# Editing a minibinder for a ricin B lectin domain

The target is the ricin B lectin domain-containing protein from *Fibularhizoctonia psychrophila*.

Target sequence: MADITSGIVVTLVNVHFKGQHVDLQGANSTGNIQGHEGNGTAAQKWSFQSQGHGQYKVKSSISETFVYLGGGLQPGEGLTGDVQATLFGIEKISTHTVQITAGEHLAWTLDDKNAQIGVGEKNHSDVQFWTWAPA

Starting binder: SEEELNAELNAAQAEKRAAQRPYIDEGEGPLPREPWQRTPEAAALSPEERKRRRAEILAEHKRRVAEIRRRYQ

Structure prediction before any mutation:
Amino acid sequence: MADITSGIVVTLVNVHFKGQHVDLQGANSTGNIQGHEGNGTAAQKWSFQSQGHGQYKVKSSISETFVYLGGGLQPGEGLTGDVQATLFGIEKISTHTVQITAGEHLAWTLDDKNAQIGVGEKNHSDVQFWTWAPA
Amino acid sequence: SEEELNAELNAAQAEKRAAQRPYIDEGEGPLPREPWQRTPEAAALSPEERKRRRAEILAEHKRRVAEIRRRYQ
Repeated sequence: MADITSGIVVTLVNVHFKGQHVDLQGANSTGNIQGHEGNGTAAQKWSFQSQGHGQYKVKSSISETFVYLGGGLQPGEGLTGDVQATLFGIEKISTHTVQITAGEHLAWTLDDKNAQIGVGEKNHSDVQFWTWAPA
Repeated sequence: SEEELNAELNAAQAEKRAAQRPYIDEGEGPLPREPWQRTPEAAALSPEERKRRRAEILAEHKRRVAEIRRRYQ
């Protein structure tokens, strides 16, 4: 069975805020990346493209755009789409659940339903856990 | 409408990114930042002061986002 690290196209759903998908807002290739109810569109489909050393670019299915941290690796900074890519790590929590890390101390974090997804200090809170499924 | 909310939020993000750009230091992301984008004011700051300026801009942005979302409540 293919794993998320194999480059397959997946959906990502927040463990804490059930039903909240990682979504490229408005299907805008450079838009904010937010939590959003699932809608089956390419704006909610992503692939993790290995760059070696456990680091990945996260590509949108919309176009040749990637998840990007334009504000840099700091707590509270938000994710957007961009032609530039930030490198992220993957830590497996369980078979289909991961924590997506930025640098050594940050992880993708959803703070509320429909909020922009950002990075926060890495912890064991399930607001930082994402369940993936093949799309 | 959701389309109007999305447009306002994306515009706010673009403004925030532009405001922070002079204060981004090399090595703080996975790719180098372009050194020519730094203003003389930002170049005169220490790396720690530039980090504080980015944090201040982020905090203001978050307040702006909260205001935008309240209008579409």

Every structure here is predicted, and every binding outcome is computed from those structures rather than measured.

## Round 1

What does K51E, a charge reversal in the binder's third helix, do? The variant is predicted to bind much more weakly. K51 only grazes target Q74, yet with glutamate the binder cannot be placed reliably. So light a contact does not explain the loss.

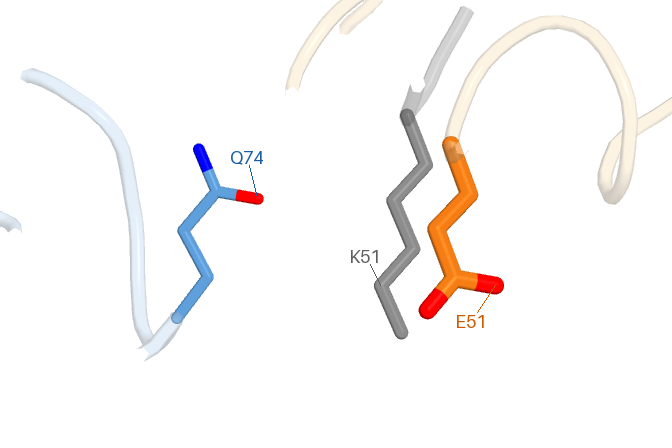
K51E near target Q74, with the old side chain gray, the new one orange and target residues blue. In every panel, a dashed line is a polar contact in that particular model; the discussion ignores those that don't recur across predictions.

## Round 2

How do Q13F in the first helix and R54Q in the third fare together? Predicted affinity decreases sharply, and the binding position becomes uncertain. In the parent sequence, Q13 rests against target N32 and T80, while R54 brushes G71 and Q74. A bulky ring may suit that polar patch poorly, but either edit could be responsible.

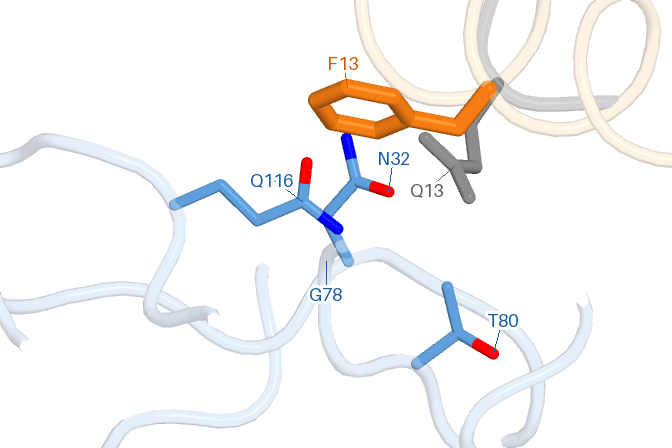
Q13F overlaid on the parent pose, near target N32, T80 and Q116.

## Round 3

What happens with N10H and A14Q, a turn apart in the first helix? This pair is predicted to bind more tightly and joins the parent sequence. N10 hydrogen-bonds to target Q25 and the N32 backbone; H10 instead bonds to T30 and its backbone and leans on G31. Q14 also reaches the T30 backbone, where alanine had no lasting contact. Together they seem to outweigh the lost bonds, including a backbone bond between binder N6 and target Q25.

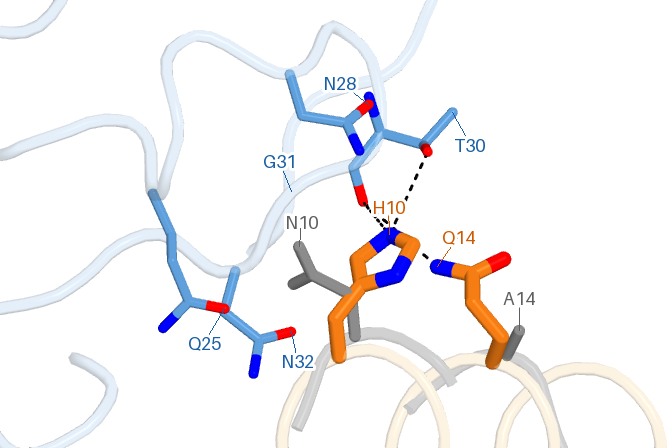
N10H and A14Q near target Q25, T30, G31 and N32.

## Round 4

How does the binder respond to K16I in the first helix and P30A in the loop that follows? Predicted affinity falls steeply, with no dependable pose. Isoleucine cannot keep K16's salt bridge to target E77, and alanine offers less surface than P30 lays against target Y68. Either loss could matter.

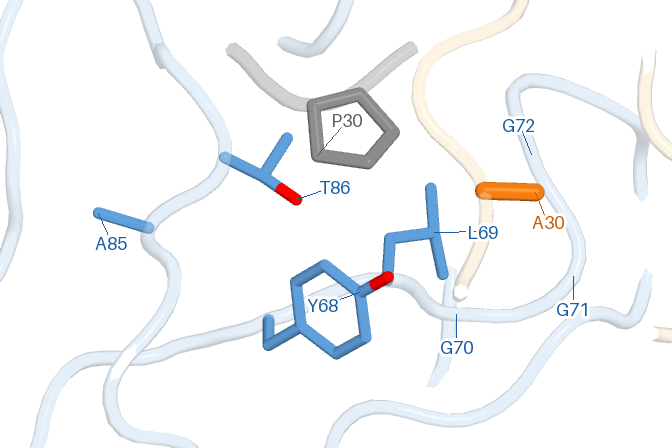
P30A overlaid on the parent pose, near target Y68, G70 and T86.

## Round 5

What about R33H, further along the loop? Predicted affinity is essentially unchanged, so the parent sequence stays. R33 lies against target Q84, which histidine only skims, and binder H10 loses contact with target G31. Neither contact appears essential.

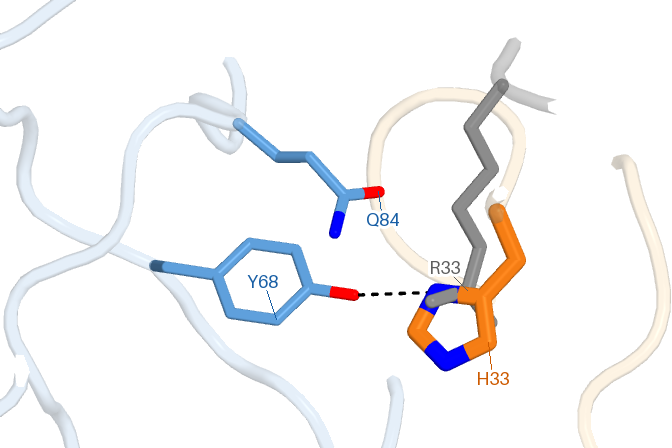
R33H near target Y68 and Q84.

## Round 6

Where does K16L lead when paired with the loop edit Q37R? The design is predicted to bind far more weakly, and its placement is unreliable. Q37 has no regular target partner, whereas K16 pairs with target E77. A second hydrophobic replacement at 16 points to that salt bridge, though neither was tested alone.

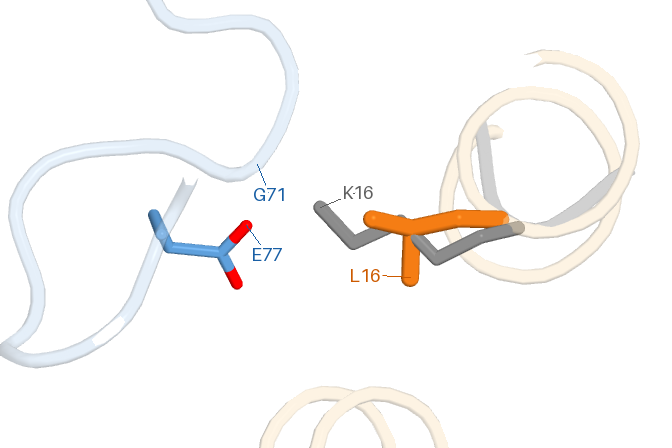
K16L overlaid on the parent pose, near target G71 and E77.

## Round 7

What comes of Q20R in the first helix with K62N in the third? Predicted affinity decreases greatly, and no clear pose emerges. Q20 hydrogen-bonds to target E77, while K62 lies along target G76 and bonds to its backbone. Arginine could pair with glutamate in principle but may be too long here, and asparagine may be too short.

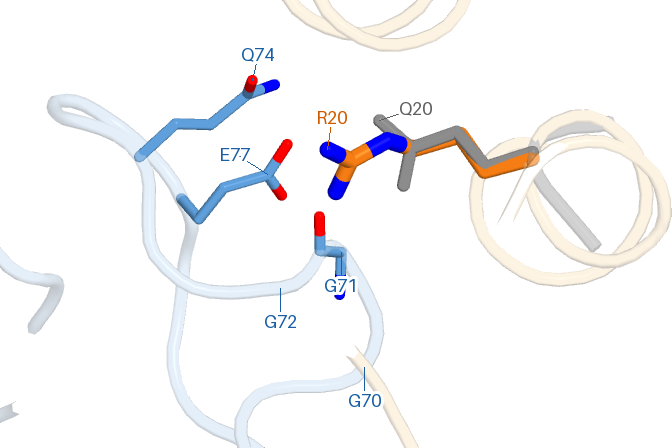
Q20R overlaid on the parent pose, near target G71, Q74 and E77.

## Round 8

How do Q13R and the loop edit I24A affect binding? The variant is predicted to bind much more weakly, with an uncertain position. Arginine may crowd Q13's seat on target N32 and T80. Alanine also shortens I24, which only grazes target G70 in this parent.

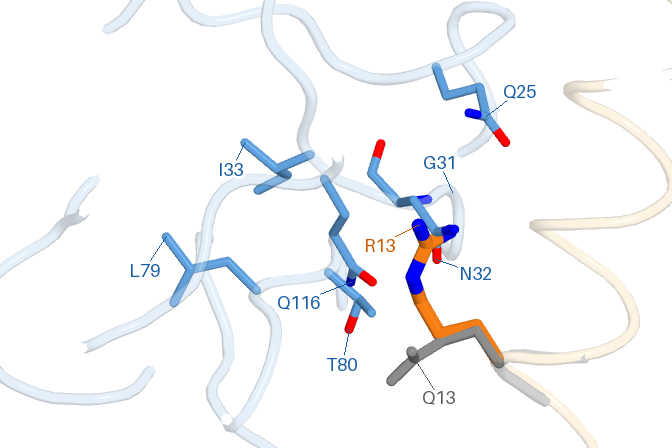
Q13R overlaid on the parent pose, near target N32, T80 and Q116.

## Round 9

What if the first helix takes H10F and Q13N? A large decrease in predicted affinity follows, without a trustworthy pose. Phenylalanine keeps a ring but cannot form histidine's hydrogen bonds to target T30. Asparagine keeps Q13's amide but has less reach toward target N32 and T80. Both are plausible causes.

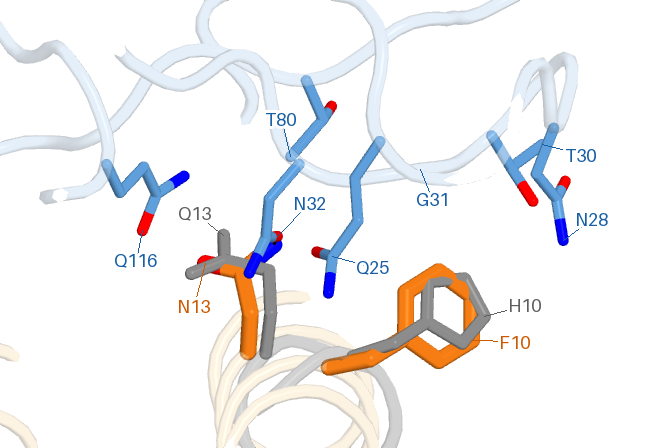
H10F and Q13N near target T30, G31, N32 and T80.

## Round 10

How does the third helix handle K51R with R54Q? The pair is predicted to bind far more weakly and cannot be placed confidently. Both original residues brush target Q74, and R54 also skims G71. R54Q recurs from round 2, which makes it a suspect, but these faint contacts leave the result unexplained.

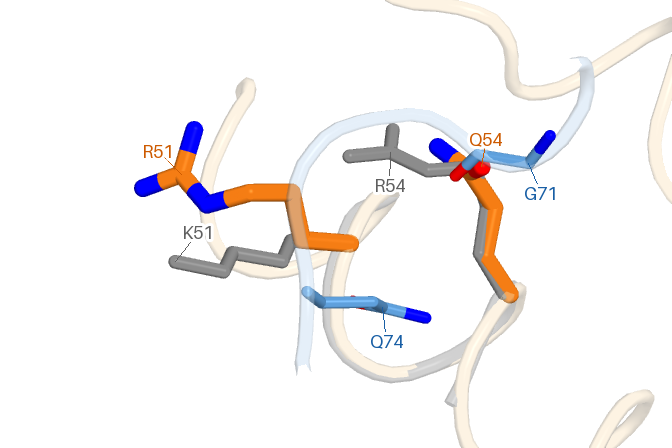
K51R and R54Q overlaid on the parent pose, near target G71 and Q74.

## Round 11

What is the effect of R69G, late in the third helix? Predicted affinity holds about level, and the parent sequence is retained. R69 hydrogen-bonds to the backbone of target N114, while glycine makes no lasting contact. That peripheral bond seems dispensable.

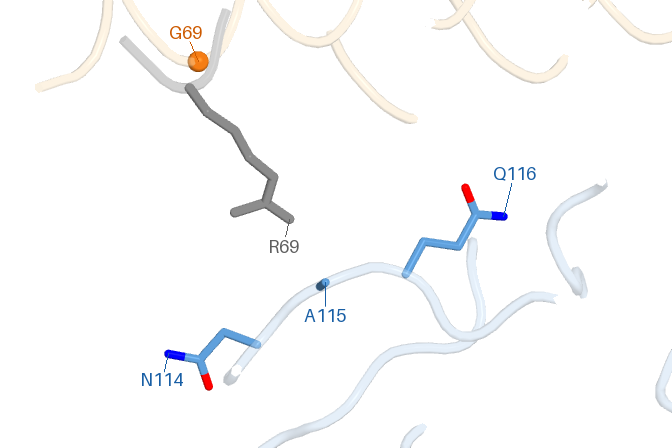
R69G near target N114, A115 and Q116.

## Round 12

What do E28I and L31K do to the loop? Predicted affinity drops heavily, and the pose becomes doubtful. In this parent, E28 merely brushes target G72 and L73, and L31 has no persistent partner. The contacts offer no clear explanation.

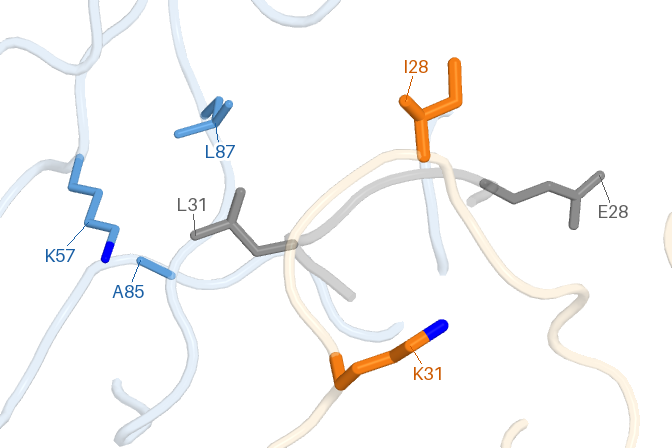
E28I and L31K overlaid on the parent pose, near target K57, A85 and L87.

## Round 13

How does an aromatic ring fare in the loop, with R33F? The variant is predicted to bind about as tightly as the parent sequence, which stays. Phenylalanine gives up arginine's contact with target Q84, and binder H10 again loses target G31. Position 33 appears to contribute little.

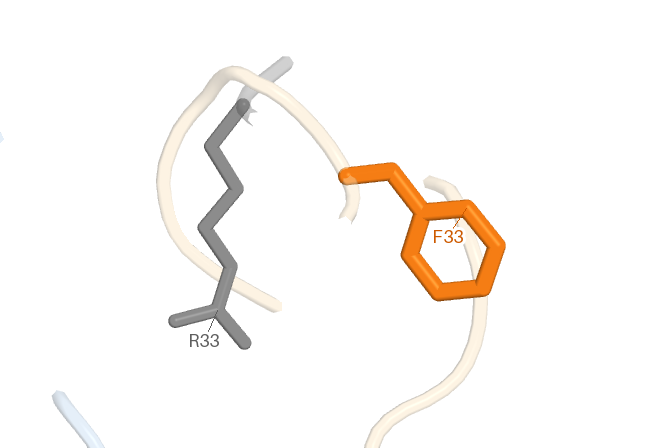
R33F with the parent binder overlaid on the new pose, and no target residue close enough to draw.

## Round 14

What follows from P30M and W36Y, both in the loop? Predicted affinity increases, and both edits are carried forward. M30 rests on target Y68 as proline did, and neither tryptophan nor tyrosine at 36 holds a steady contact here. Binder E28 gains a hydrogen bond to the backbone of target L73. The loop may settle better, though neither edit can be credited alone.

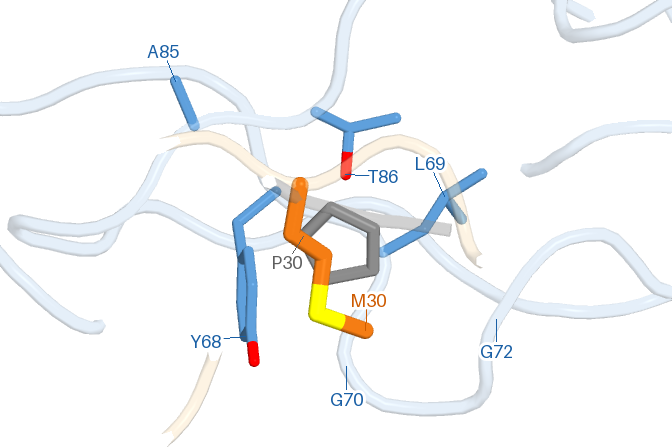
P30M near target Y68, G70 and T86.

## Round 15

What does L58S change in the third helix? The binder is predicted to bind much more weakly, with no reliable placement. L58 presses against target G76 and E77. Glycine leaves the backbone exposed for a large nonpolar side chain to cover, which small, polar serine probably cannot do.

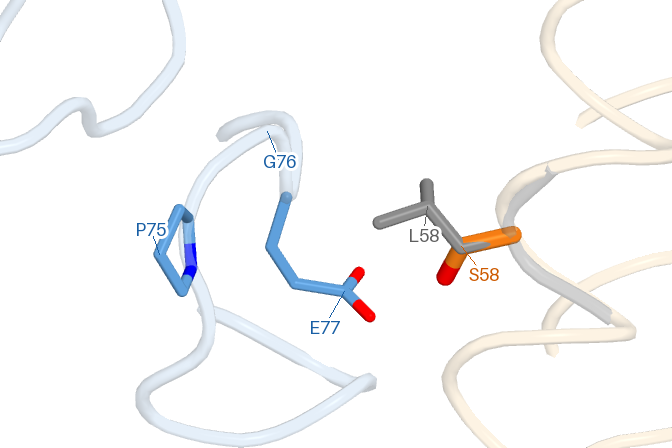
L58S overlaid on the parent pose, near target P75, G76 and E77.

## Round 16

How does R17Q in the first helix turn out? It is predicted to bind more tightly and enters the parent sequence. R17 lies against target Y68 and forms a salt bridge with D82; Q17 rests on G70 instead. Binder Q13 also gains a hydrogen bond to target Q116. The shorter, neutral side chain may seat the helix well enough to outweigh the salt bridge.

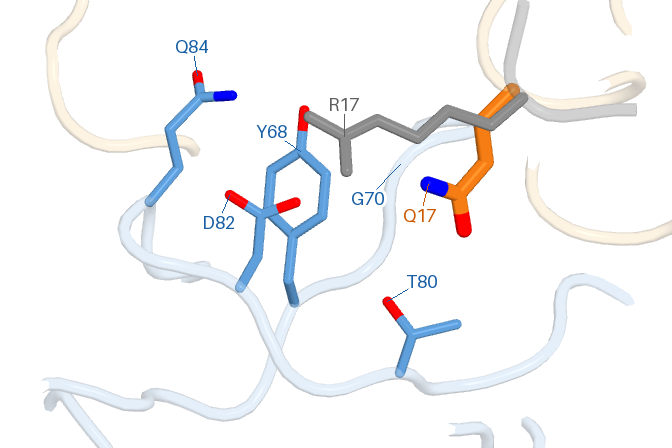
R17Q near target Y68, G70 and D82.

## Round 17

What happens when L31K is combined with K62Y? Predicted affinity decreases steeply, leaving the pose unresolved. L31 now nestles against target K57 and L87 and shares a backbone hydrogen bond with A85. Lysine there could be repelled by K57, while tyrosine may disrupt K62's hold on target G76.

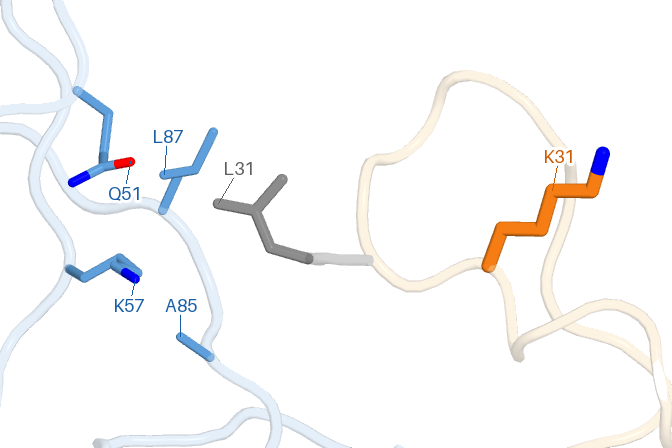
L31K overlaid on the parent pose, near target K57, A85 and L87.

## Round 18

What results from replacing two leucines, with L31Q and L58A? The design is predicted to bind far more weakly. Q31 keeps the backbone bond to target A85 but loses the packing against K57 and L87, and A58 only grazes target E77. Binder E28 loses target G72 and L73, and K62 loses its bond to G76. New contact between binder K51 and target Q74 does not compensate, suggesting that leucine's nonpolar bulk matters at one or both sites.

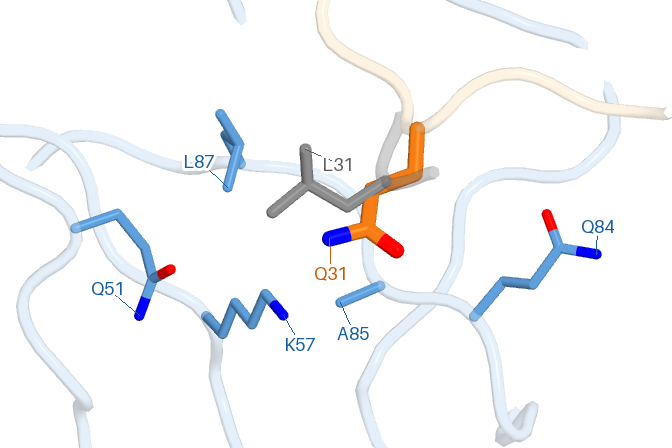
L31Q near target K57, A85 and L87.

## Round 19

How do Q17R and I24G work together? Predicted affinity decreases substantially. R17 trades target G70 for its former contacts with Y68 and D82, while glycine abandons I24's contact with target G71. Binder Q13 and Q14 lose their bonds to target Q116 and T30, and E28 slips off G72. Round 16 already favors glutamine at 17, and losing isoleucine probably adds to the cost.

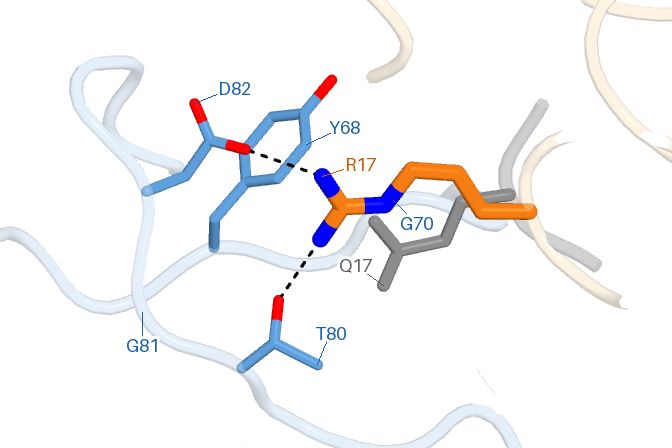
Q17R near target Y68, G70 and D82.

## What this target wants

The best design comes from round 16. It carries N10H, A14Q, R17Q, P30M and W36Y, and is predicted to bind much more tightly than the starting binder.

Final binder: SEEELNAELHAAQQEKQAAQRPYIDEGEGMLPREPYQRTPEAAALSPEERKRRRAEILAEHKRRVAEIRRRYQ

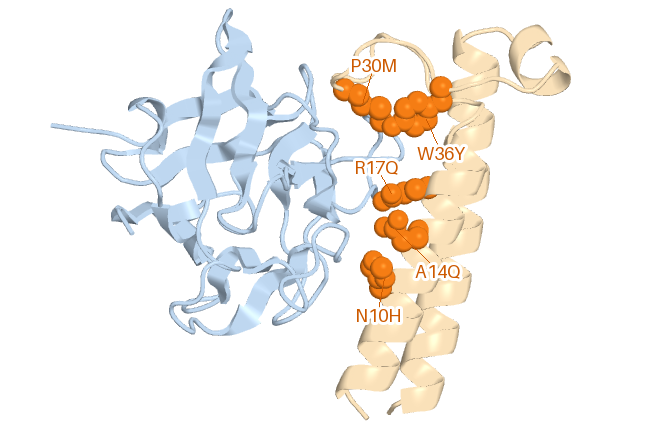
The final complex, with the target pale blue, the binder pale orange and side chains changed from the start as orange spheres.

Along the first helix, the predictions favor polar side chains. Binder H10 and Q14 bond to target T30, Q13 fits among N32, T80 and Q116, and K16 and Q20 engage E77. At 17, glutamine against target G70 is preferred to arginine.

Elsewhere they favor nonpolar bulk: binder I24 on target G71, M30 on Y68 and G70, L31 on K57 and L87, and L58 on G76 and E77. Hydrogen bonds surround this packing, joining binder E28, R54 and K62 to the target backbone at L73, G71 and G76. In the final model, binder Y36 also bonds to target Y68 and Q84.

The predictions argue against serine at 58 and glutamate at 51. Paired edits also caution against hydrophobic residues at 16, charged or polar ones at 31, shrinking 24, and replacing Q13, R54 or K62. Positions 33 and 69 appear to tolerate change.